# Tuning an antibody against a SchA/CurD-like domain-containing protein

The target is a SchA/CurD-like domain-containing protein from Sphaerisporangium, or possibly one domain of it: MPYAALTFRVRPGHEDELAEVFTSGPALESPVITDEHGRETARLLGTGVFVKDDVLVRFIHYEGDFSGIARHLASQRHVHVIEDRIVPYLADARDTATADGFAAFFRAASMRCLTQSSADTQPART

The starting binder is an antibody Fv with these heavy-chain and light-chain variable domains: VH: EVQLVQSGAEVKKPGASVKVSCKASGYIFTFYHLHWVRQAPGQGLEWIGYILPRSGRATYRRKFQGRVTMTADTSTSTVYMELSSLRSEDTAVYYCARFEYDEEGRLKAYWGQGTLVTVSS VL: DVQVTQSPSSLSASVGDRVTITCRSSQSLLSPRGFNYLSWYLHKPGKAPQLLIYEASILASGVPDRFSGSGSGTDFTLTISSLQPEDFATYYCQQTKNPKLTFGQGTKVEIK

The predicted pose of the binder on its target:
């Protein structure tokens, strides 16, 4: 099951402030993404945020269509609130005010996946 | 239906501690912050802090730092707020609350019924 | 920290009156997306607070349309177009831009 990672630059020395911001929102909101017929097309399974120096990484554990995940995240008000709260700590400006701007940011921040594995990818998957 | 049910009224002496509970139901308890807000007689609403039950991580208003502790018990879906070194000005109704956007992007606010804490000698 | 200050502290009005309450923030509450992180609450003694308005101007579910909110940045207004008997209460603005939330000191609306 796939993992994705987003990365972007932050101003060094603000790890405590970043922690306060990232812990101020819900842990995982609206994890099931459906099509217009109510069928599940994707699911958020987990997320984490890490920082070292000027590098911040968000990983996303998911199932299904990742483009649907990105669009789903772009529509969530909780995501918008966090994005607005981190602005003082960003090294670079970004345009997340529009859906097109958020989608462009999301694609630019996405990291190339080199490999993935987990206990759930073993032959005895349940 | 989201419900927040708080423990009953408390009477305490100055210098004591009080621990108020807030039992949550109708949603995934570990995913959402619970806030604590109080209102002293004749005063406005005052935010105290919040906790995220999944991590146990809490954030407090600076005024309460060092006197307030928030904890969560995921097995009972209950958050606790403990306020120590009580003074007469801590007499107030204490509310737990959840402030979250729904899937349609509408903000929802859910409040407990309030717990009166009276501090008197 | 973000402070919000309301005016007036109290007012007297009659049923049917137009009532206006202002809230001023020490910092802009405007997001890059054009949202303002300001909510309005109604609070009556013995009851939990009730959300009226969020994002400065959006009516919460089940709230009558006689309530409206306006303003942006640092200056915000709650308006009750025609006061009803159930509207005599204390009103609070609340900023939500900073995760450490703050409420205004409140505006008590009393019957004249």
């Amino acid at each position: 099951m796939p993992y994705a990672a987003l990365t972007f630059r932050v101003r060094p020395g603000h790890e405590d402030e970043l922690a306060e911001v990232f812990t101020s929102g819900p842990a995982l909101e609206s994890p099931v993404i459906t099509d217009e017929h109510g069928r599940e097309t994707a699911r958020l399974l987990g997320t984490g945020v890490f920082v070292k120096d000027d590098v911040l990484v968000r990983f996303i554990h998911y199932e299904g269509d990742f483009s649907g995940i990105a669009r789903h995240l772009a529509s969530q008000r909780h995501v918008h609130v966090i994005e607005d709260r981190i602005v003082p700590y960003l090294a670079d400006a970004r345009d997340t005010a529009t859906a097109d701007g958020f989608a462009a940011f999301f694609r630019a921040a996405s990291m190339r996946c080199l490999t993935q594995s987990s206990a759930d990818t073993q032959p005895a998957r349940t | 239906e989201v419900q927040l049910v708080q423990s009953g009224a408390e009477v305490k002496k100055p210098g004591a501690s009080v621990k108020v509970s807030c039992k949550a139901s109708g949603y995934i308890f570990t995913f959402y912050h619970l806030h604590w807000v109080r209102q002293a007689p004749g005063q406005g609403l005052e935010w105290i802090g919040y906790i995220l039950p999944r991590s146990g991580r809490a954030t407090y208003r600076r005024k309460f730092q060092g006197r307030v502790t928030m904890t969560a018990d995921t097995s009972t879906s209950t958050v606790y707020m403990e306020l120590s070194s009580l003074r007469s000005e801590d007499t107030a109704v204490y509310y737990c609350a959840r402030f979250e956007y729904d899937e349609e992007g509408r903000l929802k606010a859910y409040w407990g019924q309030g717990t009166l804490v009276t501090v008197s000698s | 920290d973000v402070q919000v200050t309301q005016s007036p502290s109290s007012l007297s009005a009659s049923v049917g009156d137009r009532v206006t309450i202002t809230c001023r923030s020490s910092q802009s509450l405007l997001s890059p997306r054009g949202f303002n992180y300001l909510s309005w609450y109604l609070h009556k003694p013995g009851k939990a607070p009730q959300l009226l308005i969020y994002e400065a101007s959006i009516l919460a579910s089940g709230v009558p349309d006689r309530f409206s909110g306006s303003g942006s940045g640092t200056d915000f207004t709650l308006t009750i177009s025609s006061l009803q008997p159930e509207d005599f209460a204390t009103y609070y603005c609340q900023q939500t831009k900073n995760p450490k939330l703050t409420f205004g000191q409140g505006t008590k609306v009393e019957i004249k």

The site spans two helical stretches of the target. One includes Glu20, Thr23 and Ser24 and leads into a loop from Gly25 to Glu29, a region faced mostly by the heavy chain. The other presents Arg77, His80, Val81, Asp84 and Arg85, mostly to the light chain.

Numbering is sequential along each chain and follows no antibody scheme. All structures and binding effects described here are computed predictions, not measurements.

## 1. Heavy-chain Arg54Gln and Arg57Tyr, light-chain Tyr37Ala

In CDR-H2, heavy-chain Arg54 rests against target Ala27, and Arg57 grazes target Thr23. In CDR-L1, light-chain Tyr37 lies against target Val81 and Asp84 and hydrogen-bonds to the latter. Should these three swaps be adopted, the target is predicted to be held more weakly.

The variant has no reliable pose, so its contacts are unknown. Alanine removes both the ring and the hydroxyl of Tyr37, a plausible cost, but the three effects cannot be separated.

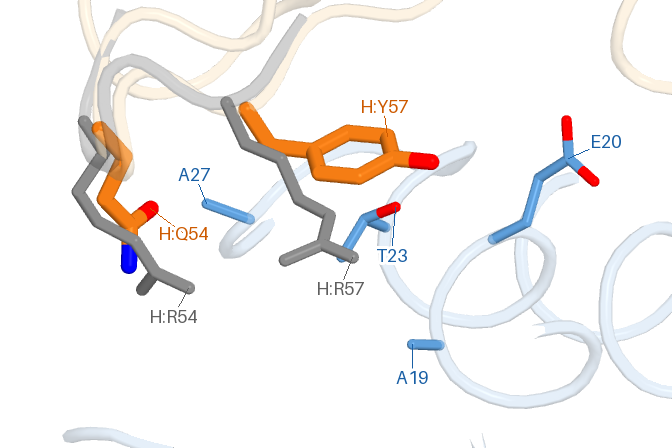
Heavy-chain Arg54Gln and Arg57Tyr are laid onto the earlier pose, with old side chains in gray, new ones in orange, and target Ala19, Glu20, Thr23 and Ala27 in blue. Here and below, any dashes link polar atoms that lie close in one sampled model; some don't hold up in repeat predictions, and the text doesn't count them.

## 2. Light-chain Tyr37Phe

This swap in the starting design keeps the ring that meets target Val81 and removes the hydroxyl that bonds to target Asp84. In the Tyr37Phe variant, the modelled bond with the target is weaker than in the starting design.

No dependable pose emerges. Since only the hydroxyl differs, its hydrogen bond probably matters: a carboxylate partly shielded from water generally needs a polar partner.

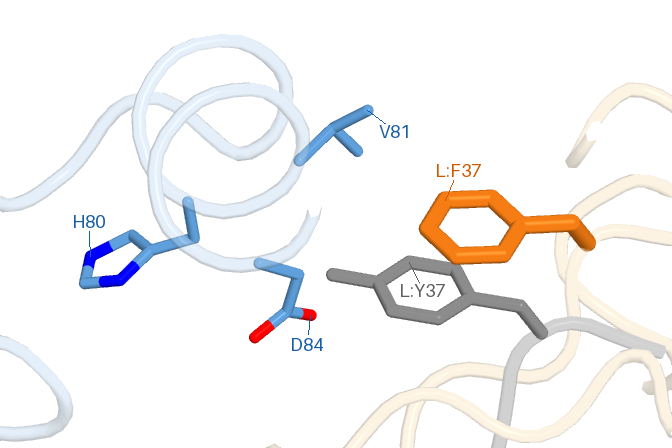
Light-chain Tyr37Phe is shown with target His80, Val81 and Asp84.

## 3. Light-chain Tyr37His

Histidine replaces the same tyrosine, offering target Val81 and Asp84 a smaller ring that can donate a hydrogen bond. Tyr37His versus the starting design, in predicted binding: advantage to the starting design.

The pose is again uncertain. Histidine may be too short to reach Asp84, which suggests that this position needs both a donor and tyrosine's length.

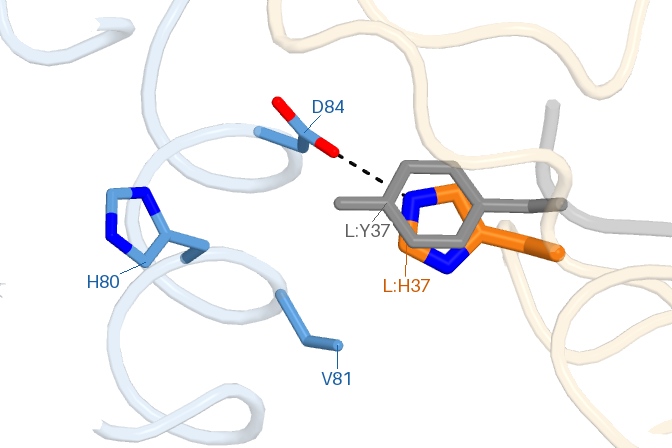
Light-chain Tyr37His appears beside target His80, Val81 and Asp84.

## 4. Heavy-chain Tyr50Ala and Glu100Arg, light-chain Asn98Pro

Heavy-chain Tyr50 touches target Ser24, heavy-chain Glu100 sits near the like-charged target Glu29, and light-chain Asn98 brushes target Arg85. In terms of computed binding, this combination is a step backward from the starting design.

The variant cannot be placed with confidence. Arginine could relieve the repulsion with Glu29, but losing an aromatic ring or constraining CDR-L3 with proline may outweigh that. Arginine itself might also fit poorly.

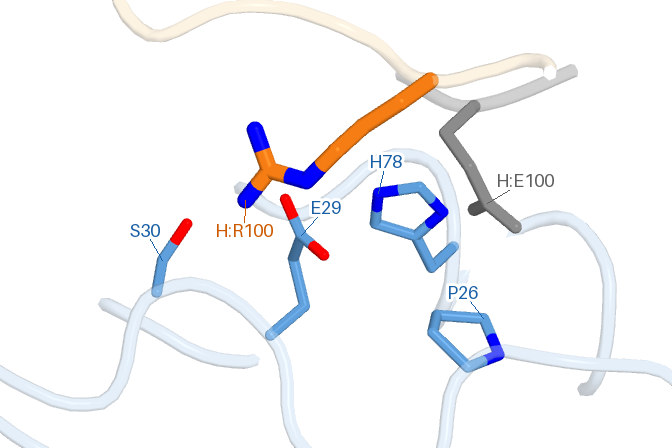
Heavy-chain Glu100Arg is laid onto the earlier pose near target Pro26, Glu29, Ser30 and His78.

## 5. Heavy-chain Phe31Pro, Tyr32Phe and Tyr101His

Heavy-chain Phe31 touches target Leu28 and shares a backbone-to-backbone hydrogen bond with target Ala27. Heavy-chain Tyr32 and Tyr101 lean on target Pro26 and Arg77, respectively. Predicted affinity after these swaps stands below that of the starting design, which remains the best design so far.

Without a trustworthy pose, the cause is open. Proline could distort the CDR-H1 backbone where it pairs with the target loop, though either tyrosine swap may contribute.

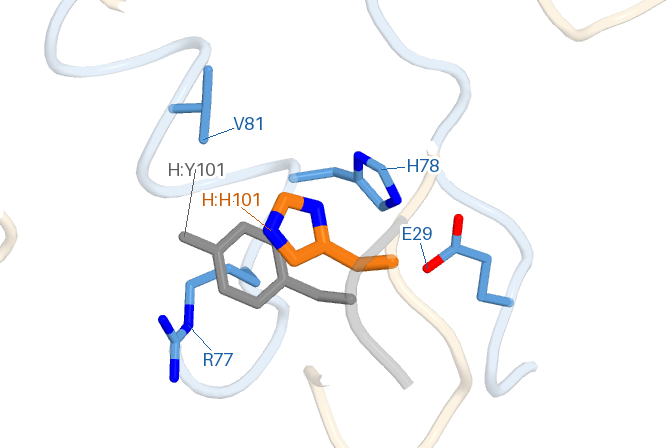
Heavy-chain Tyr101His is drawn with target Glu29, Arg77, His78 and Val81.

## 6. Heavy-chain Thr59Lys

Heavy-chain Thr59, in CDR-H2, makes only glancing contact with target Glu20. Once Thr59Lys is made, the modelled interaction with the target is strengthened, and this variant becomes the best design so far.

Lysine also hardly touches Glu20, so direct contact does not explain the gain. Elsewhere, heavy-chain Tyr50 gains a hydrogen bond to Glu20, and heavy-chain Leu52 meets target Thr23. The benefit may come from these adjustments or from longer-range charge attraction.

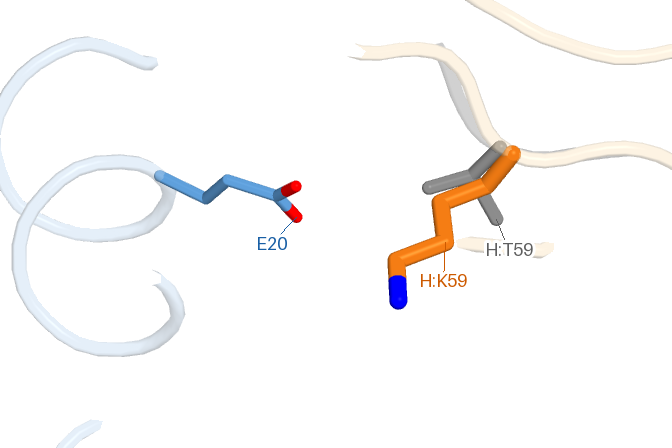
Heavy-chain Thr59Lys is shown near target Glu20, with the old binder laid onto the new pose.

## 7. Heavy-chain Lys59Thr and Glu100Ser, light-chain Lys97Leu

In the best design so far, heavy-chain Lys59 skims target Glu20, heavy-chain Glu100 has no steady partner, and light-chain Lys97 just reaches target Arg85. Should these swaps be adopted, the target is expected to be held far more tightly. All three are carried forward, including the return to threonine.

The pose shifts. Light-chain Leu97 lies against target Asp84, and its backbone hydrogen-bonds to Arg85. Heavy-chain Thr59 settles against Glu20, while Ser100 makes no stable contact. Heavy-chain Phe31 recovers its backbone bond with target Ala27, and the two contacts gained in variant 6 disappear.

Leucine may suit the neighborhood of Arg85 better than a positive lysine, and serine removes a negative charge that initially lay near target Glu29. No swap can be credited alone.

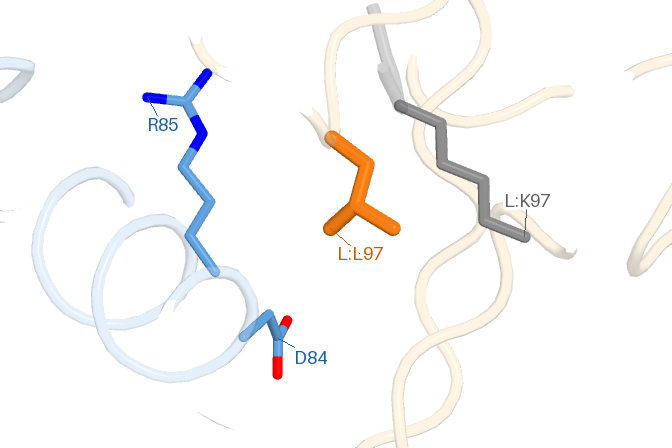
Light-chain Lys97Leu appears with target Asp84 and Arg85.

## 8. Heavy-chain Phe31Gln

Heavy-chain Phe31 now contacts target Ala27 and Leu28, alongside its backbone bond to Ala27. In the Phe31Gln variant, the predicted bond with the target is stronger than in the best design so far, and the swap is kept.

Glutamine preserves these contacts, and neighboring heavy-chain Tyr32 gains one with Leu28. An aromatic ring is apparently unnecessary at position 31, where a flexible polar side chain may let the two loops fit more closely.

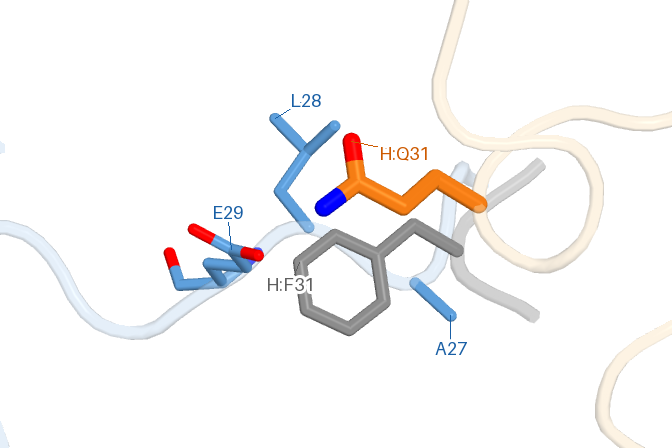
Heavy-chain Phe31Gln is shown beside target Ala27, Leu28 and Glu29.

## 9. Light-chain Pro99Met

Light-chain Pro99, in CDR-L3, nestles against target Val21, Ser24 and Arg85, touching both helices. In terms of predicted binding, Pro99Met is a large step backward from the best design so far.

Methionine retains only the Arg85 contact, and the pose shifts. Contacts form with target Glu20 and Thr23, but heavy-chain Gln31 loses its backbone bond to target Ala27, and both Gln31 and Tyr32 leave target Leu28. Proline's compact, rigid ring probably seats the antibody in a way that a long, flexible side chain cannot.

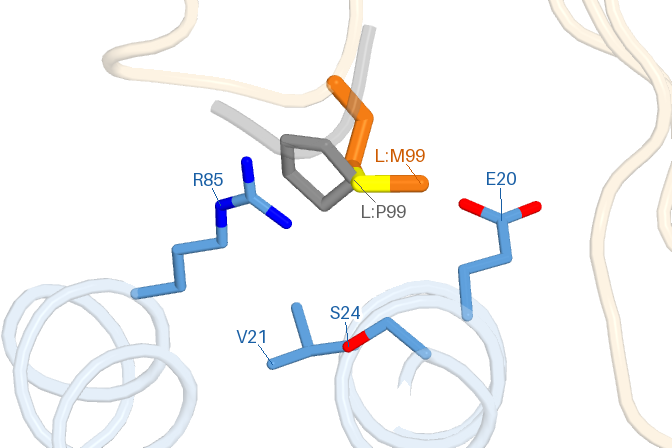
Light-chain Pro99Met is drawn with target Glu20, Val21, Ser24 and Arg85.

## 10. Heavy-chain His33Ala

Heavy-chain His33 hydrogen-bonds to the backbone of target Thr23 and rests on target Ser24 and Gly25. His33Ala versus the best design so far, in computed binding: roughly a tie. Histidine stays.

In a shifted pose, Ala33 bonds to Thr23 through its own backbone. Heavy-chain His35 gains a hydrogen bond to target Glu20, and heavy-chain Tyr50 gains one to the backbone of target Asp16, while several contacts with the target loop vanish. These gains and losses appear to cancel.

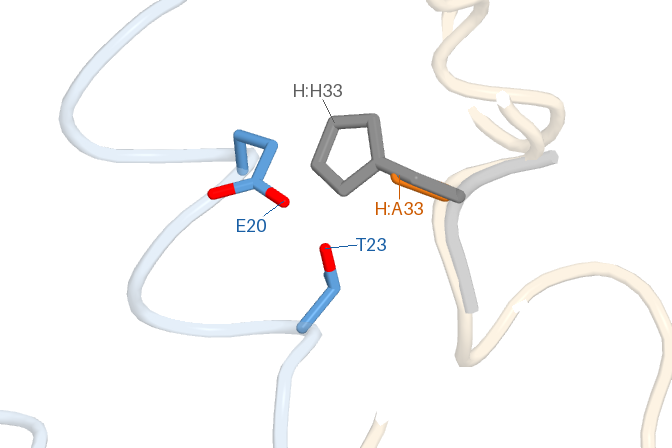
Heavy-chain His33Ala is shown with target Glu20 and Thr23, with the old binder laid onto the new pose.

## 11. Light-chain Leu97Tyr

Light-chain Leu97 sits against target Asp84 and bonds through its backbone to target Arg85. Modelled affinity after Leu97Tyr stands far below that of the best design so far.

Tyrosine keeps those interactions, presses against Arg85 and adds a hydrogen bond to the Asp84 backbone, so local contacts do not explain the drop. Farther away, heavy-chain Gln31 and Tyr32 lose target Leu28, and heavy-chain Arg57 no longer rests on target Thr23. The bulkier ring may disturb the fit across the interface.

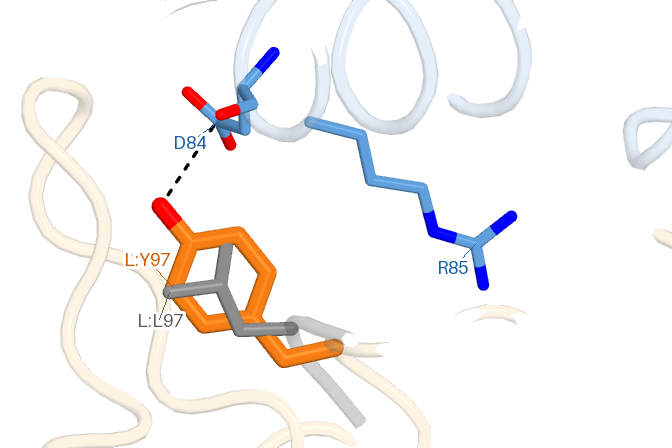
Light-chain Leu97Tyr appears beside target Asp84 and Arg85.

## 12. Heavy-chain Ser55Asp

Heavy-chain Ser55 lies in CDR-H2 without any lasting target contact. Once Ser55Asp is made, the predicted interaction is preserved at about the level of the best design so far. The swap is not kept.

Aspartate finds no partner either, although heavy-chain Thr59 picks up contact with target Glu20. The added charge is probably too far from the target to matter.

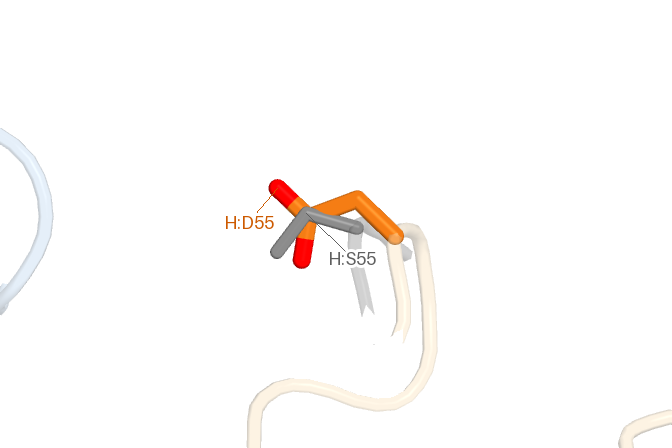
Heavy-chain Ser55Asp is shown with no target residue close enough to draw.

## 13. Heavy-chain Tyr101Asp

Heavy-chain Tyr101, in CDR-H3, lies against target Arg77 and Val81 and hydrogen-bonds to the arginine. Should Tyr101Asp be adopted, the target is predicted to be held far more weakly.

Aspartate still touches Arg77 and forms a salt bridge with it, but no longer reaches Val81. Light-chain Phe35 loses Arg77, and heavy-chain Gln31 and Tyr32 lose target Leu28. A charge pair, which must compete with water, seems a poor substitute for tyrosine's broad packing surface.

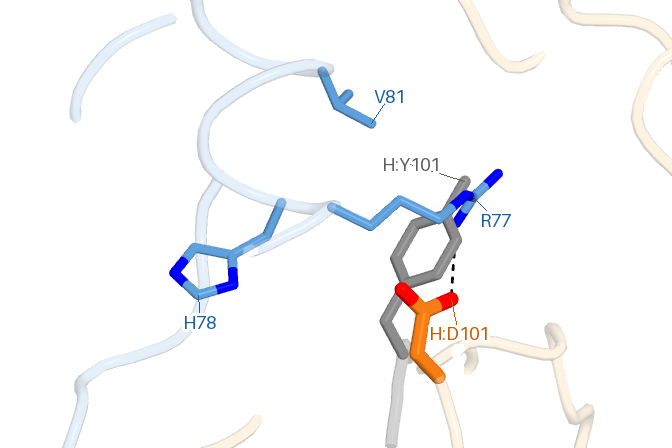
Heavy-chain Tyr101Asp is drawn with target Arg77, His78 and Val81.

## 14. Heavy-chain Gln31Phe, light-chain Arg33Tyr and Phe35Glu

Heavy-chain Gln31 engages target Ala27 and Leu28. Light-chain Arg33 touches target His80 and forms salt bridges with target Glu83 and Asp84, while light-chain Phe35 covers target Arg77 and His80. In this variant, the computed bond with the target is far weaker than in the best design so far.

No reliable pose is found. Restoring Phe31 undoes a favorable swap, and the light-chain changes probably add to the cost by removing a positive charge and introducing a negative one near the target's acidic pair.

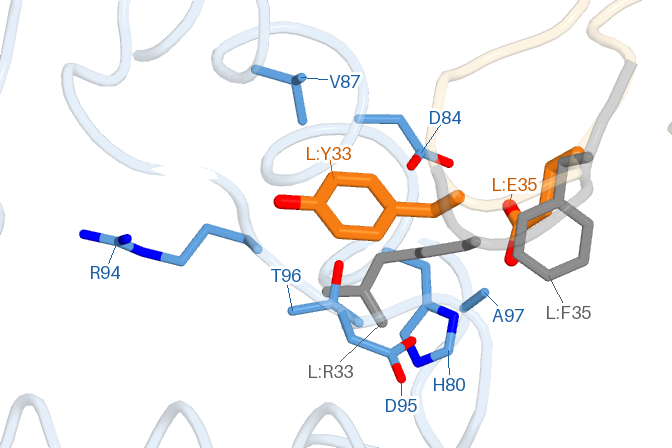
Light-chain Arg33Tyr and Phe35Glu are shown with target His80, Asp84, Val87, Arg94, Asp95, Thr96 and Ala97.

## 15. Heavy-chain Arg57Asn

Heavy-chain Arg57 rests against target Thr23 and hydrogen-bonds to it. Arg57Asn versus the best design so far, in predicted binding: about even. Arginine is retained.

Asparagine makes no steady target contact, which suggests that arginine's interactions bring little net benefit, perhaps because holding a long side chain still has its own cost.

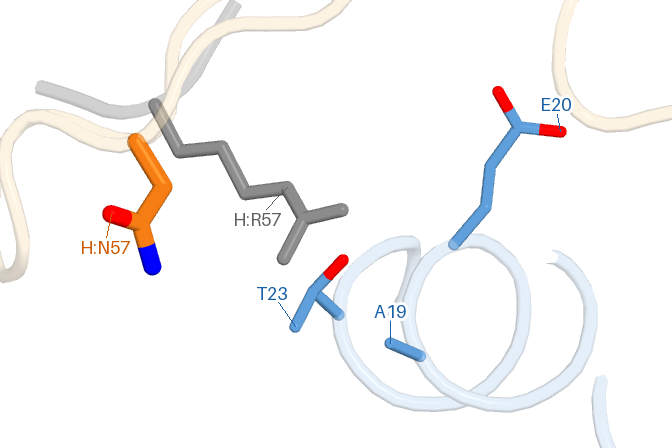
Heavy-chain Arg57Asn appears with target Ala19, Glu20 and Thr23.

## What this target wants from a binder

The best design overall is variant 8, predicted to bind far better than the start. It carries heavy-chain Phe31Gln and Glu100Ser with light-chain Lys97Leu: VH: EVQLVQSGAEVKKPGASVKVSCKASGYIFTQYHLHWVRQAPGQGLEWIGYILPRSGRATYRRKFQGRVTMTADTSTSTVYMELSSLRSEDTAVYYCARFSYDEEGRLKAYWGQGTLVTVSS VL: DVQVTQSPSSLSASVGDRVTITCRSSQSLLSPRGFNYLSWYLHKPGKAPQLLIYEASILASGVPDRFSGSGSGTDFTLTISSLQPEDFATYYCQQTLNPKLTFGQGTKVEIK

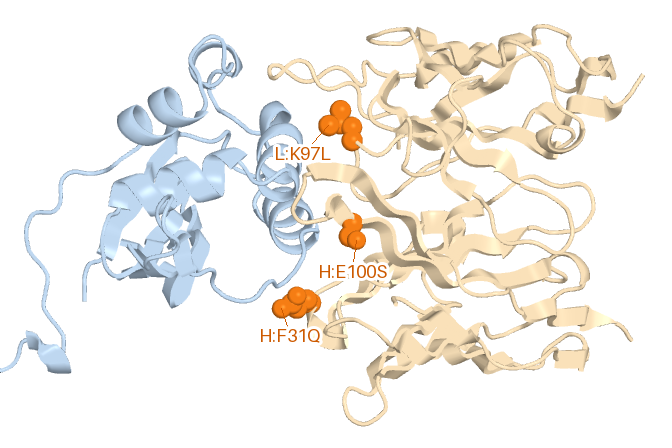
The final complex shows the target in pale blue and the binder in pale orange, with side chains that differ from the start as orange spheres.

Along the target helix bearing Arg77 and Asp84, the predictions favor tyrosine at light-chain 37 and heavy-chain 101, each combining ring packing with a hydrogen bond. They also favor a positive arginine at light-chain 33, an aromatic ring at light-chain 35 and a small neutral residue at heavy-chain 100, though that evidence comes only from combined swaps.

In CDR-L3, they favor a medium-sized hydrophobic leucine at light-chain 97 and a compact proline at light-chain 99. At the target loop, they favor glutamine at heavy-chain 31, with its backbone paired to target Ala27. Heavy-chain 33, 55 and 57 each tolerate the one swap tried.

The predictions argue against stripping the hydroxyl from light-chain Tyr37 or shortening its side chain, enlarging light-chain 97 or 99, and trading the ring of heavy-chain Tyr101 for a salt bridge. They favor keeping both target helices and the loop engaged over adding one local contact.